A tryptophan, the only one in its chain, sits on a helix at the site examined here. The target is a DUF2087 domain-containing protein from Micrococcales, and the binder is a nanobody. Every structure and binding effect below comes from prediction, not from laboratory testing.

Target sequence: MDFPTPPPDLARLFNKHGDLVSMPVKKDLRLQFLTWIASTLPKGRDLTETEINAGLRPIDGDVATLRRYLVEAGLVERPSPGTYRVPAVAD

Starting nanobody: EVQLVESGGGLVQPGGSLRLSCAASGRTFDVHVAGWYRQAPGKGRELVAGIIVSGGRTGYADSVKGRFTISRDNAKNTLYLQMNSLRPEDTAVYYCAFARRLAQLLLGSSEAYWGQGTLVTVSS

Folding the sequences together gives this model.
Amino acid sequence: MDFPTPPPDLARLFNKHGDLVSMPVKKDLRLQFLTWIASTLPKGRDLTETEINAGLRPIDGDVATLRRYLVEAGLVERPSPGTYRVPAVAD
Amino acid sequence: EVQLVESGGGLVQPGGSLRLSCAASGRTFDVHVAGWYRQAPGKGRELVAGIIVSGGRTGYADSVKGRFTISRDNAKNTLYLQMNSLRPEDTAVYYCAFARRLAQLLLGSSEAYWGQGTLVTVSS
Repeated sequence: MDFPTPPPDLARLFNKHGDLVSMPVKKDLRLQFLTWIASTLPKGRDLTETEINAGLRPIDGDVATLRRYLVEAGLVERPSPGTYRVPAVAD
Repeated sequence: EVQLVESGGGLVQPGGSLRLSCAASGRTFDVHVAGWYRQAPGKGRELVAGIIVSGGRTGYADSVKGRFTISRDNAKNTLYLQMNSLRPEDTAVYYCAFARRLAQLLLGSSEAYWGQGTLVTVSS
């Protein structure tokens, strides 16, 4: 599936309603999971907060928490207040 | 509540094409992803194509990539699957699914909205 390959524990991370139950505690698994989320977002252009929230809503309803995790992990950049960017870089 | 009606299935020769449609009615404002599953006789269900409503990002199973195209007409609330270069192994009942969350679609959740299925037979 060229939707990004989900993390190996996808079923345990989400409840029956499709909402995220918990963020992985272990650093490597958390980064894998956040990397998967970032891969579902538009890349290579600036996104407004409304745009990135709409891109995250398919993952979970608590978009603010997801957005914060992604920025803290360095997977999403915040060039200025209210502006976000997912790098299009291969690394 | 969302109701889904699939159409466009049928019998086609190898190398042929079909276009499946999935018309949605009801309250679709909370639907953020959609996709097509298939189930061949004696096999489990397989997600073959998906689309994220916002931004139109699409994804395909390796077995259909380059041959199938998922698309969506927002004005008509209709999901399509264009199937080209069909092979006998594409023979299956095809189901559309609309979901609130990507995880529901990826896991084949019963809480997604499912159509009744449309049969595609690829045979000489």

Numbering runs sequentially along each chain, and residues belong to the binder unless marked as the target's. Each candidate is built from and compared with the best design so far, and its substitutions are kept only if predicted binding improves.

Problem: With threonine in place of Arg101 and histidine in place of Gln104, both in CDR3, is the binder stronger or weaker?

Solution: Weaker, by prediction. Arg101 forms a salt bridge with target Asp19 and a hydrogen bond to the backbone of target Arg57, whereas short, neutral threonine only rests against target Pro58. His104 also lacks glutamine's hydrogen bond to the target's His17 backbone, so either loss could matter.

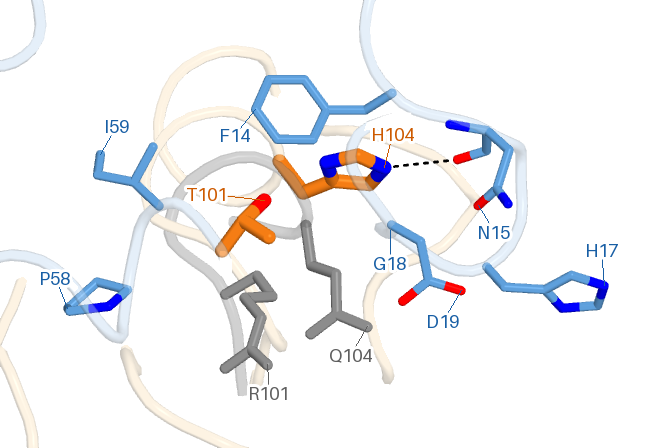
Thr101 and His104 near target His17, Asp19 and Pro58, with old side chains gray, new ones orange and target residues blue. The close-ups each come from a single predicted structure, whose polar contacts are dashed; the discussion ignores those that don't recur across predictions.

Problem: Do glutamine in place of Arg57 (CDR2) and isoleucine in place of Leu107 (CDR3) affect binding?

Solution: Not appreciably, in the model. Gln57 trades a hydrogen bond to the backbone of target Ser39 for one to target Thr40, and removes a positive charge near target Lys43. Ile107 loses leucine's contact with target Ala11. These changes may be minor, or may cancel.

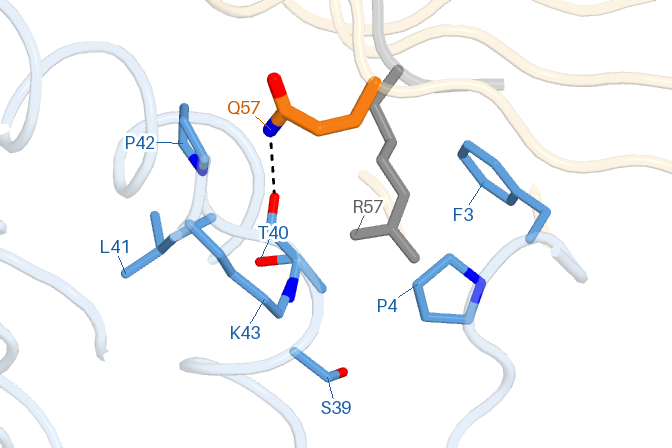
Glutamine in place of Arg57, near target Ser39, Thr40 and Lys43.

Problem: True or false: valine in place of Ile52 (CDR2), with tryptophan in place of Arg101, weakens binding.

Solution: True, as predicted. Val52 keeps the contact with target Phe3. Trp101 lies against target Gly18 and Pro58 through Asp60 and hydrogen-bonds to target Asp19, but broad contact probably cannot replace arginine's charge pairing and backbone bond.

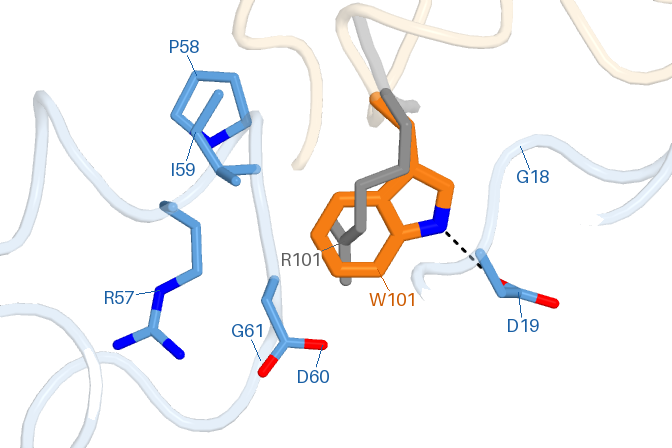
Tryptophan in place of Arg101, among target Asp19, Pro58 and Asp60.

Problem: Suppose the binder has glutamine in place of Arg57 and glycine in place of Arg101. Is it poorer?

Solution: Yes, it is predicted to be. Gln57 again bonds to the target's Thr40 backbone, while Gly101 gives up the salt bridge and only grazes target Pro58. Since Gln57 appeared in an earlier neutral candidate, glycine is the likelier cause.

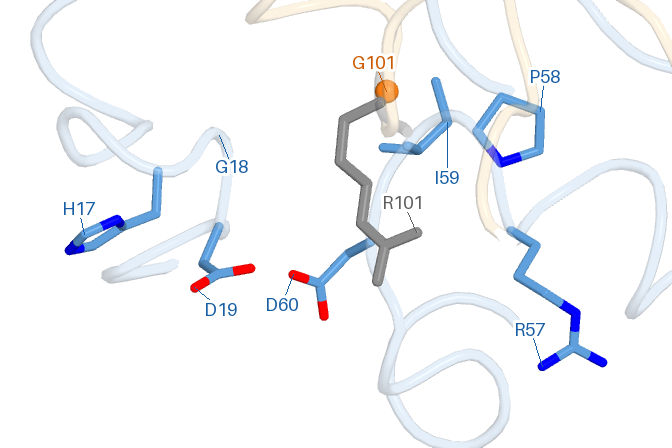
Glycine in place of Arg101, near target Asp19 and Pro58.

Problem: Would glutamine in place of Gly59 (CDR2), with arginine in place of Leu102 and isoleucine in place of Leu106 (CDR3), raise or lower binding?

Solution: Lower it sharply, the model suggests, and no reliable complex emerges. Leu102 normally nestles among target Phe3, Trp36, Pro58 and Ile59, and Leu106 meets target Pro6 and Trp36. A charge in this greasy patch is plausibly costly, though the three substitutions cannot be separated.

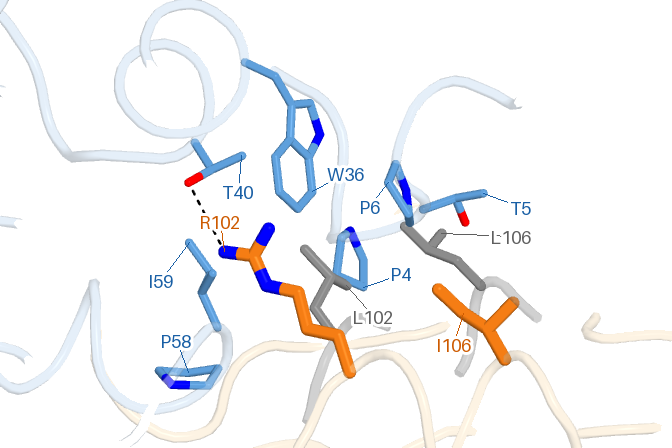
Arginine in place of Leu102 and isoleucine in place of Leu106, near target Pro6, Trp36 and Ile59.

Problem: What is the effect of proline in place of Arg100 and glutamine in place of Ala103, both in CDR3?

Solution: Negative, by prediction. Position 100 still only skims target Arg57 and Pro58. Gln103 keeps alanine's contacts with target Phe14 and Gly18 and adds target Pro6. Its polar amide may suit these nonpolar neighbors poorly, or proline may strain the loop.

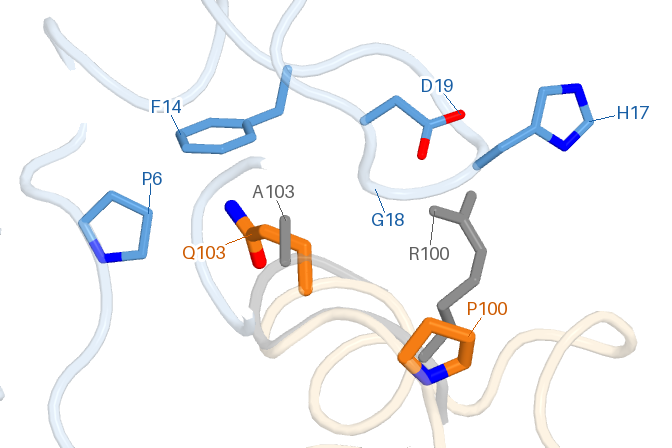
Pro100 and Gln103, with target Pro6, Phe14 and Gly18.

Problem: Does leucine in place of Gly59, with leucine in place of Arg101, give a stronger or a weaker binder?

Solution: A far weaker one in the model, which cannot place it with confidence. Leu101 has no charge to offer target Asp19. Gly59 only brushes the target's first three residues, and what leucine does there is unknown.

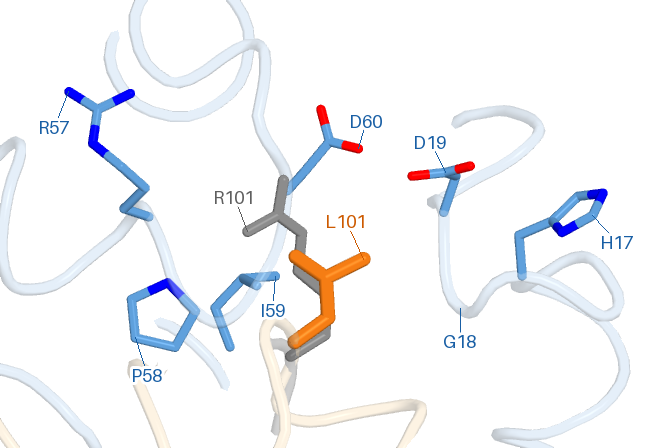
Leucine in place of Arg101, near target Asp19 and Asp60.

Problem: Do tryptophan in place of Gly50 and histidine in place of Gly59, both in CDR2, affect binding?

Solution: They seem to: predicted binding falls steeply. Both rings press against target Phe3, which the glycines scarcely reached, and Ile52 loses its own contact with it. Crowding is a plausible explanation.

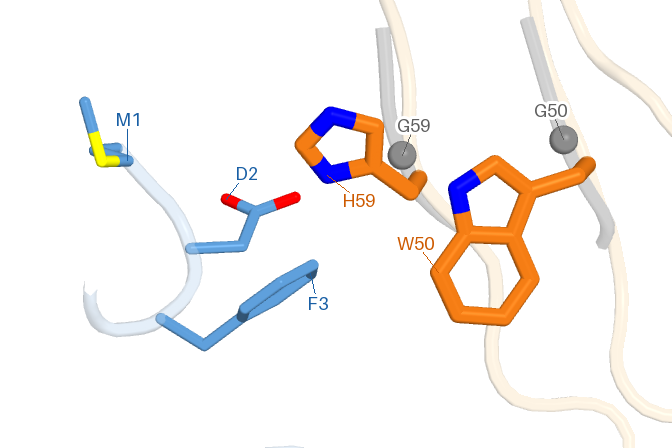
Tryptophan in place of Gly50 and histidine in place of Gly59, beside target Met1, Asp2 and Phe3.

Problem: True or false: phenylalanine in place of Gly50, tyrosine in place of Leu106 and tryptophan in place of Ser109 (CDR3) weaken binding.

Solution: True, according to the model. Phe50 reaches target Phe3, but Tyr106 exchanges target Trp36 for Thr5, and Trp109 finds no lasting partner where serine grazed target Lys16. Losing the hydrophobic contact with Trp36 may contribute.

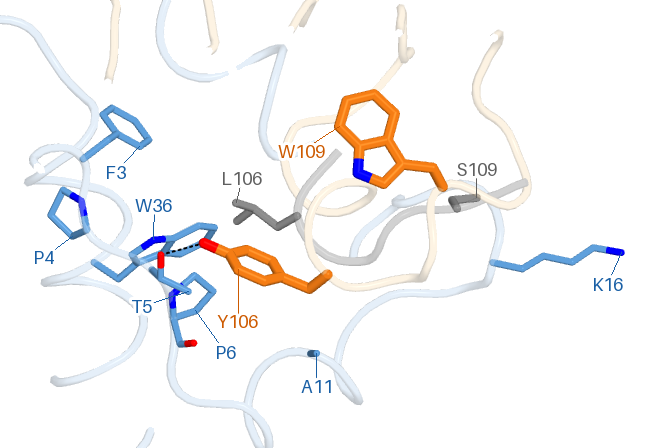
Tyrosine in place of Leu106 and tryptophan in place of Ser109, with target Thr5, Pro6, Lys16 and Trp36.

Problem: Suppose CDR3 has threonine in place of Arg100 and tyrosine in place of Leu105. Is the binder poorer?

Solution: Yes, by prediction. Thr100 remains at the fringe, near target His17 and Pro58, and Tyr105 loses leucine's faint contact with target Phe3. Such small contact changes do not explain the drop.

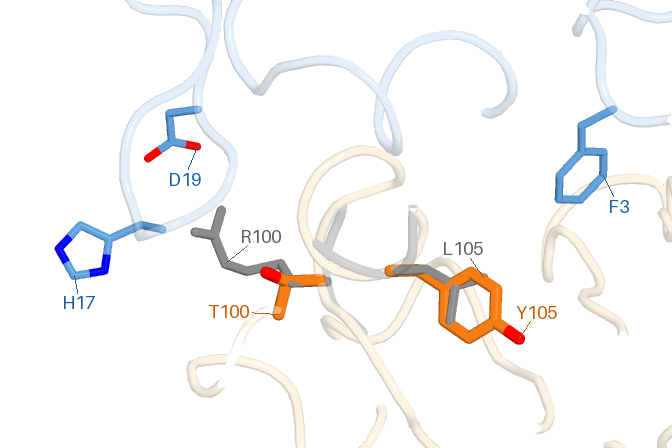
Threonine in place of Arg100 and tyrosine in place of Leu105, with target Phe3, His17 and Asp19.

Problem: Would leucine in place of His32 (CDR1), with asparagine in place of Leu107, raise or lower binding?

Solution: Neither; predicted binding holds about level. Leu32 lies against target Arg57 and Pro58 just as histidine does. Asn107 lets go of target Ala11, again suggesting that this contact is dispensable.

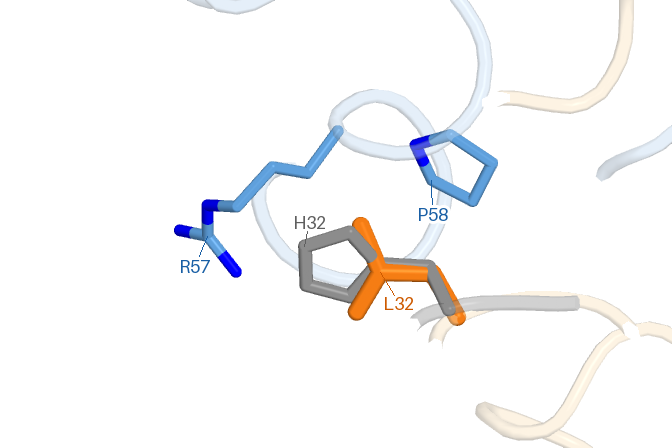
Leucine in place of His32, against target Arg57 and Pro58.

Problem: What is the effect of aspartate in place of Gly59 and tryptophan in place of Leu105?

Solution: Negative, as computed. Asp59 gains hydrogen bonds to the backbone of target Asp2 and Phe3, but brings its negative charge close to that of target Asp2. Trp105 makes no consistent contact, and Glu111 loses target His17. Repulsion may outweigh the new bonds.

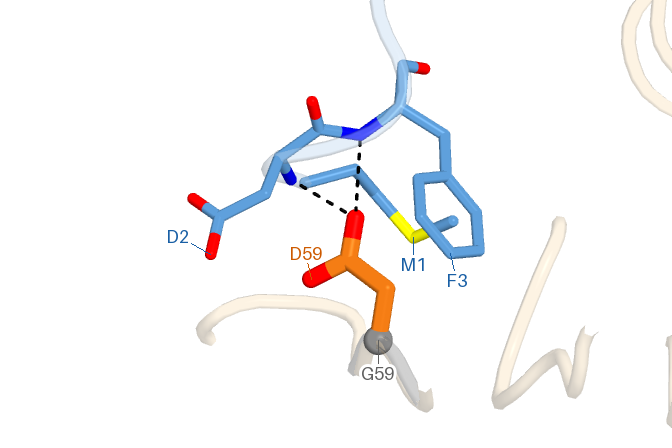
Aspartate in place of Gly59 beside target Met1, Asp2 and Phe3, with the old binder overlaid on the new pose.

Problem: With isoleucine in place of Arg101, threonine in place of Leu102 and serine in place of Leu106, is the binder stronger or weaker?

Solution: Much weaker in the prediction, with no trustworthy binding arrangement. The candidate removes the charge facing target Asp19 and puts small polar groups where both leucines met target Trp36, probably undoing the center of the interface.

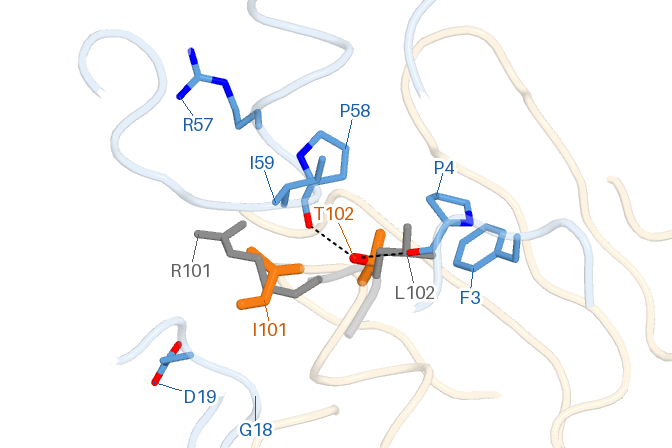
Isoleucine in place of Arg101 and threonine in place of Leu102, near target Phe3, Asp19 and Pro58.

Problem: Do lysine in place of Arg57 and isoleucine in place of Leu105 affect binding?

Solution: They do not appear to in the model. Lysine preserves both the hydrogen bond to the target's Ser39 backbone and the like charge near target Lys43, and also touches target Thr40. Ile105 gives up only a marginal contact with target Phe3.

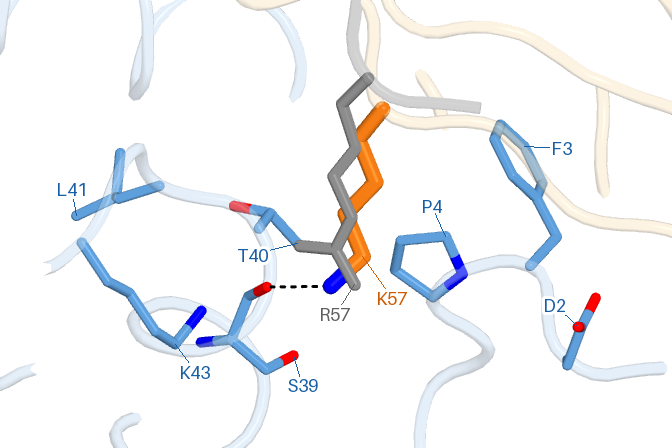
Lysine in place of Arg57, near target Ser39, Thr40 and Lys43.

Problem: True or false: phenylalanine in place of Gly59, with isoleucine in place of Ala103, weakens binding.

Solution: False; predicted binding strengthens, and both are carried forward. Phe59 lies along target Asp2, Phe3 and Pro4, where glycine offered almost nothing. Ile103 keeps target Phe14 and Gly18 and extends to target Pro6 and Ala11. Both plausibly bury more nonpolar surface, though neither is tested alone.

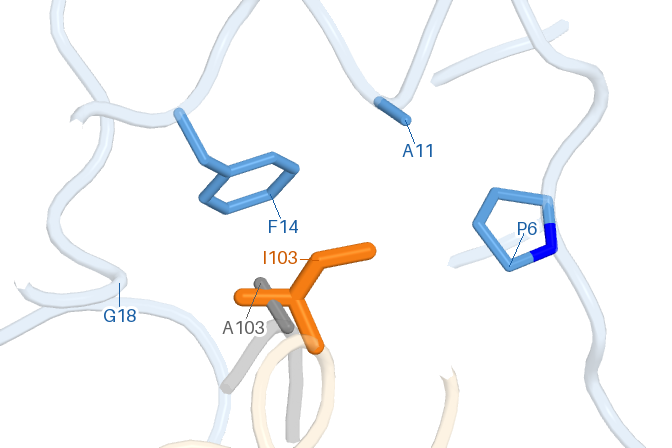
Isoleucine in place of Ala103, among target Pro6, Ala11, Phe14 and Gly18.

Problem: Suppose the binder also has phenylalanine in place of Gly55 (CDR2) and glutamine in place of Ser109. Is it poorer?

Solution: No, it is predicted to be better, and becomes the best design so far. Neither old residue holds a stable contact. Phe55 now reaches target Pro42, Glu51 and Gly55, while Gln109 skims the target's loop from Asn15 to Gly18. The ring's new foothold may outweigh Glu111's loss of target His17.

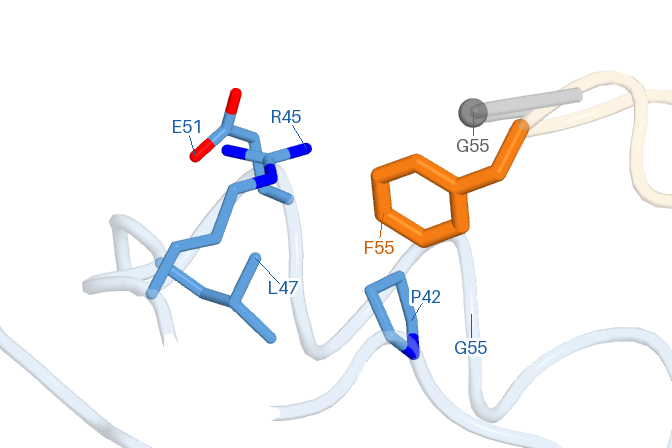
Phenylalanine in place of Gly55, near target Pro42, Glu51 and Gly55.

Problem: Would leucine in place of His32, with isoleucine in place of Val53 (CDR2), raise or lower binding?

Solution: Lower it, the prediction says. Leu32 retains target Arg57 and Pro58, and position 53 stays out of regular contact. Elsewhere, Arg100 loses a hydrogen bond to the target's His17 backbone and Asp62 nears the like charge of target Asp2, so the effect may be indirect.

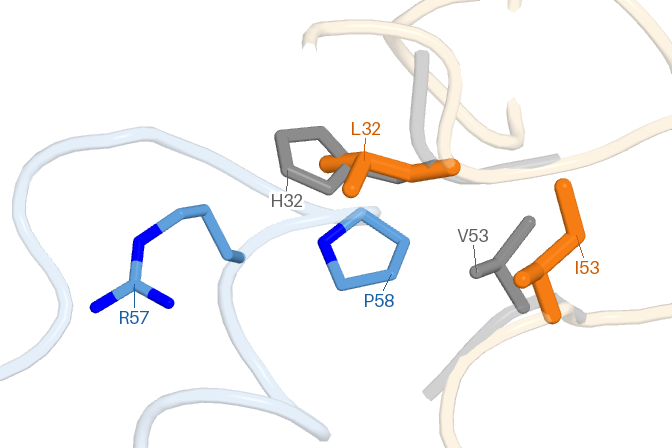
Leucine in place of His32 and isoleucine in place of Val53, with target Arg57 and Pro58.

Problem: What is the effect of leucine in place of His32, methionine in place of Ala34 (CDR1) and serine in place of Glu111 (CDR3)?

Solution: Positive, as modelled, and all three are kept. Leu32 keeps the same partners, and Met34, like alanine, has no persistent target contact. Ser111 hydrogen-bonds to the backbone of target Lys16, which glutamate merely touched, and Gln109 gains a bond to the target's Gly18 backbone. These may outweigh Gln104's lost hydrogen bond and Leu106's lost contact with target Pro6.

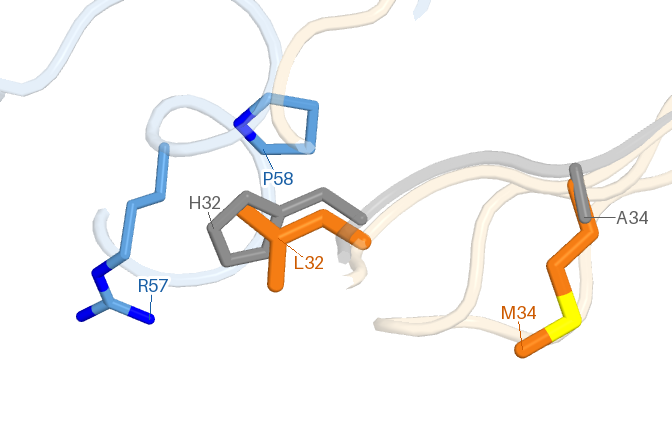
Leucine in place of His32 and methionine in place of Ala34, with target Arg57 and Pro58.

This last candidate is the best overall. It carries Leu32, Met34, Phe55, Phe59, Ile103, Gln109 and Ser111, and is predicted to bind far better than the starting nanobody, through a confidently modelled interface.

Final sequence: EVQLVESGGGLVQPGGSLRLSCAASGRTFDVLVMGWYRQAPGKGRELVAGIIVSFGRTFYADSVKGRFTISRDNAKNTLYLQMNSLRPEDTAVYYCAFARRLIQLLLGQSSAYWGQGTLVTVSS

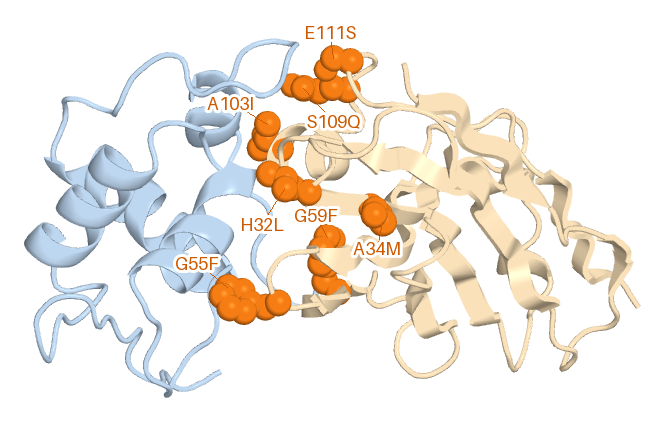
The final complex, with the target pale blue, the binder pale orange and side chains that differ from the start as orange spheres.

For this target, the predictions favor a CDR3 anchored by Arg101, paired with target Asp19, and by Leu102, seated among target Phe3, Trp36, Pro58 and Ile59. Around that core they favor nonpolar side chains: isoleucine at 103 against target Pro6 and Phe14, phenylalanine at 59 along the target's N-terminus, and phenylalanine at 55 toward target Pro42. Neutral polar residues at 109 and 111 suit the backbone of the target's loop from Asn15 to Gly18. Positions 57 and 107 appear tolerant.

The predictions argue against replacing Arg100, Arg101 or Leu106, putting polar or charged groups at 102, adding large rings at 50 or 105, and placing an acid beside target Asp2. Bulk alone seems insufficient at 59, where only phenylalanine appears in an improved candidate. Because substitutions always come in groups, each of these preferences is an inference.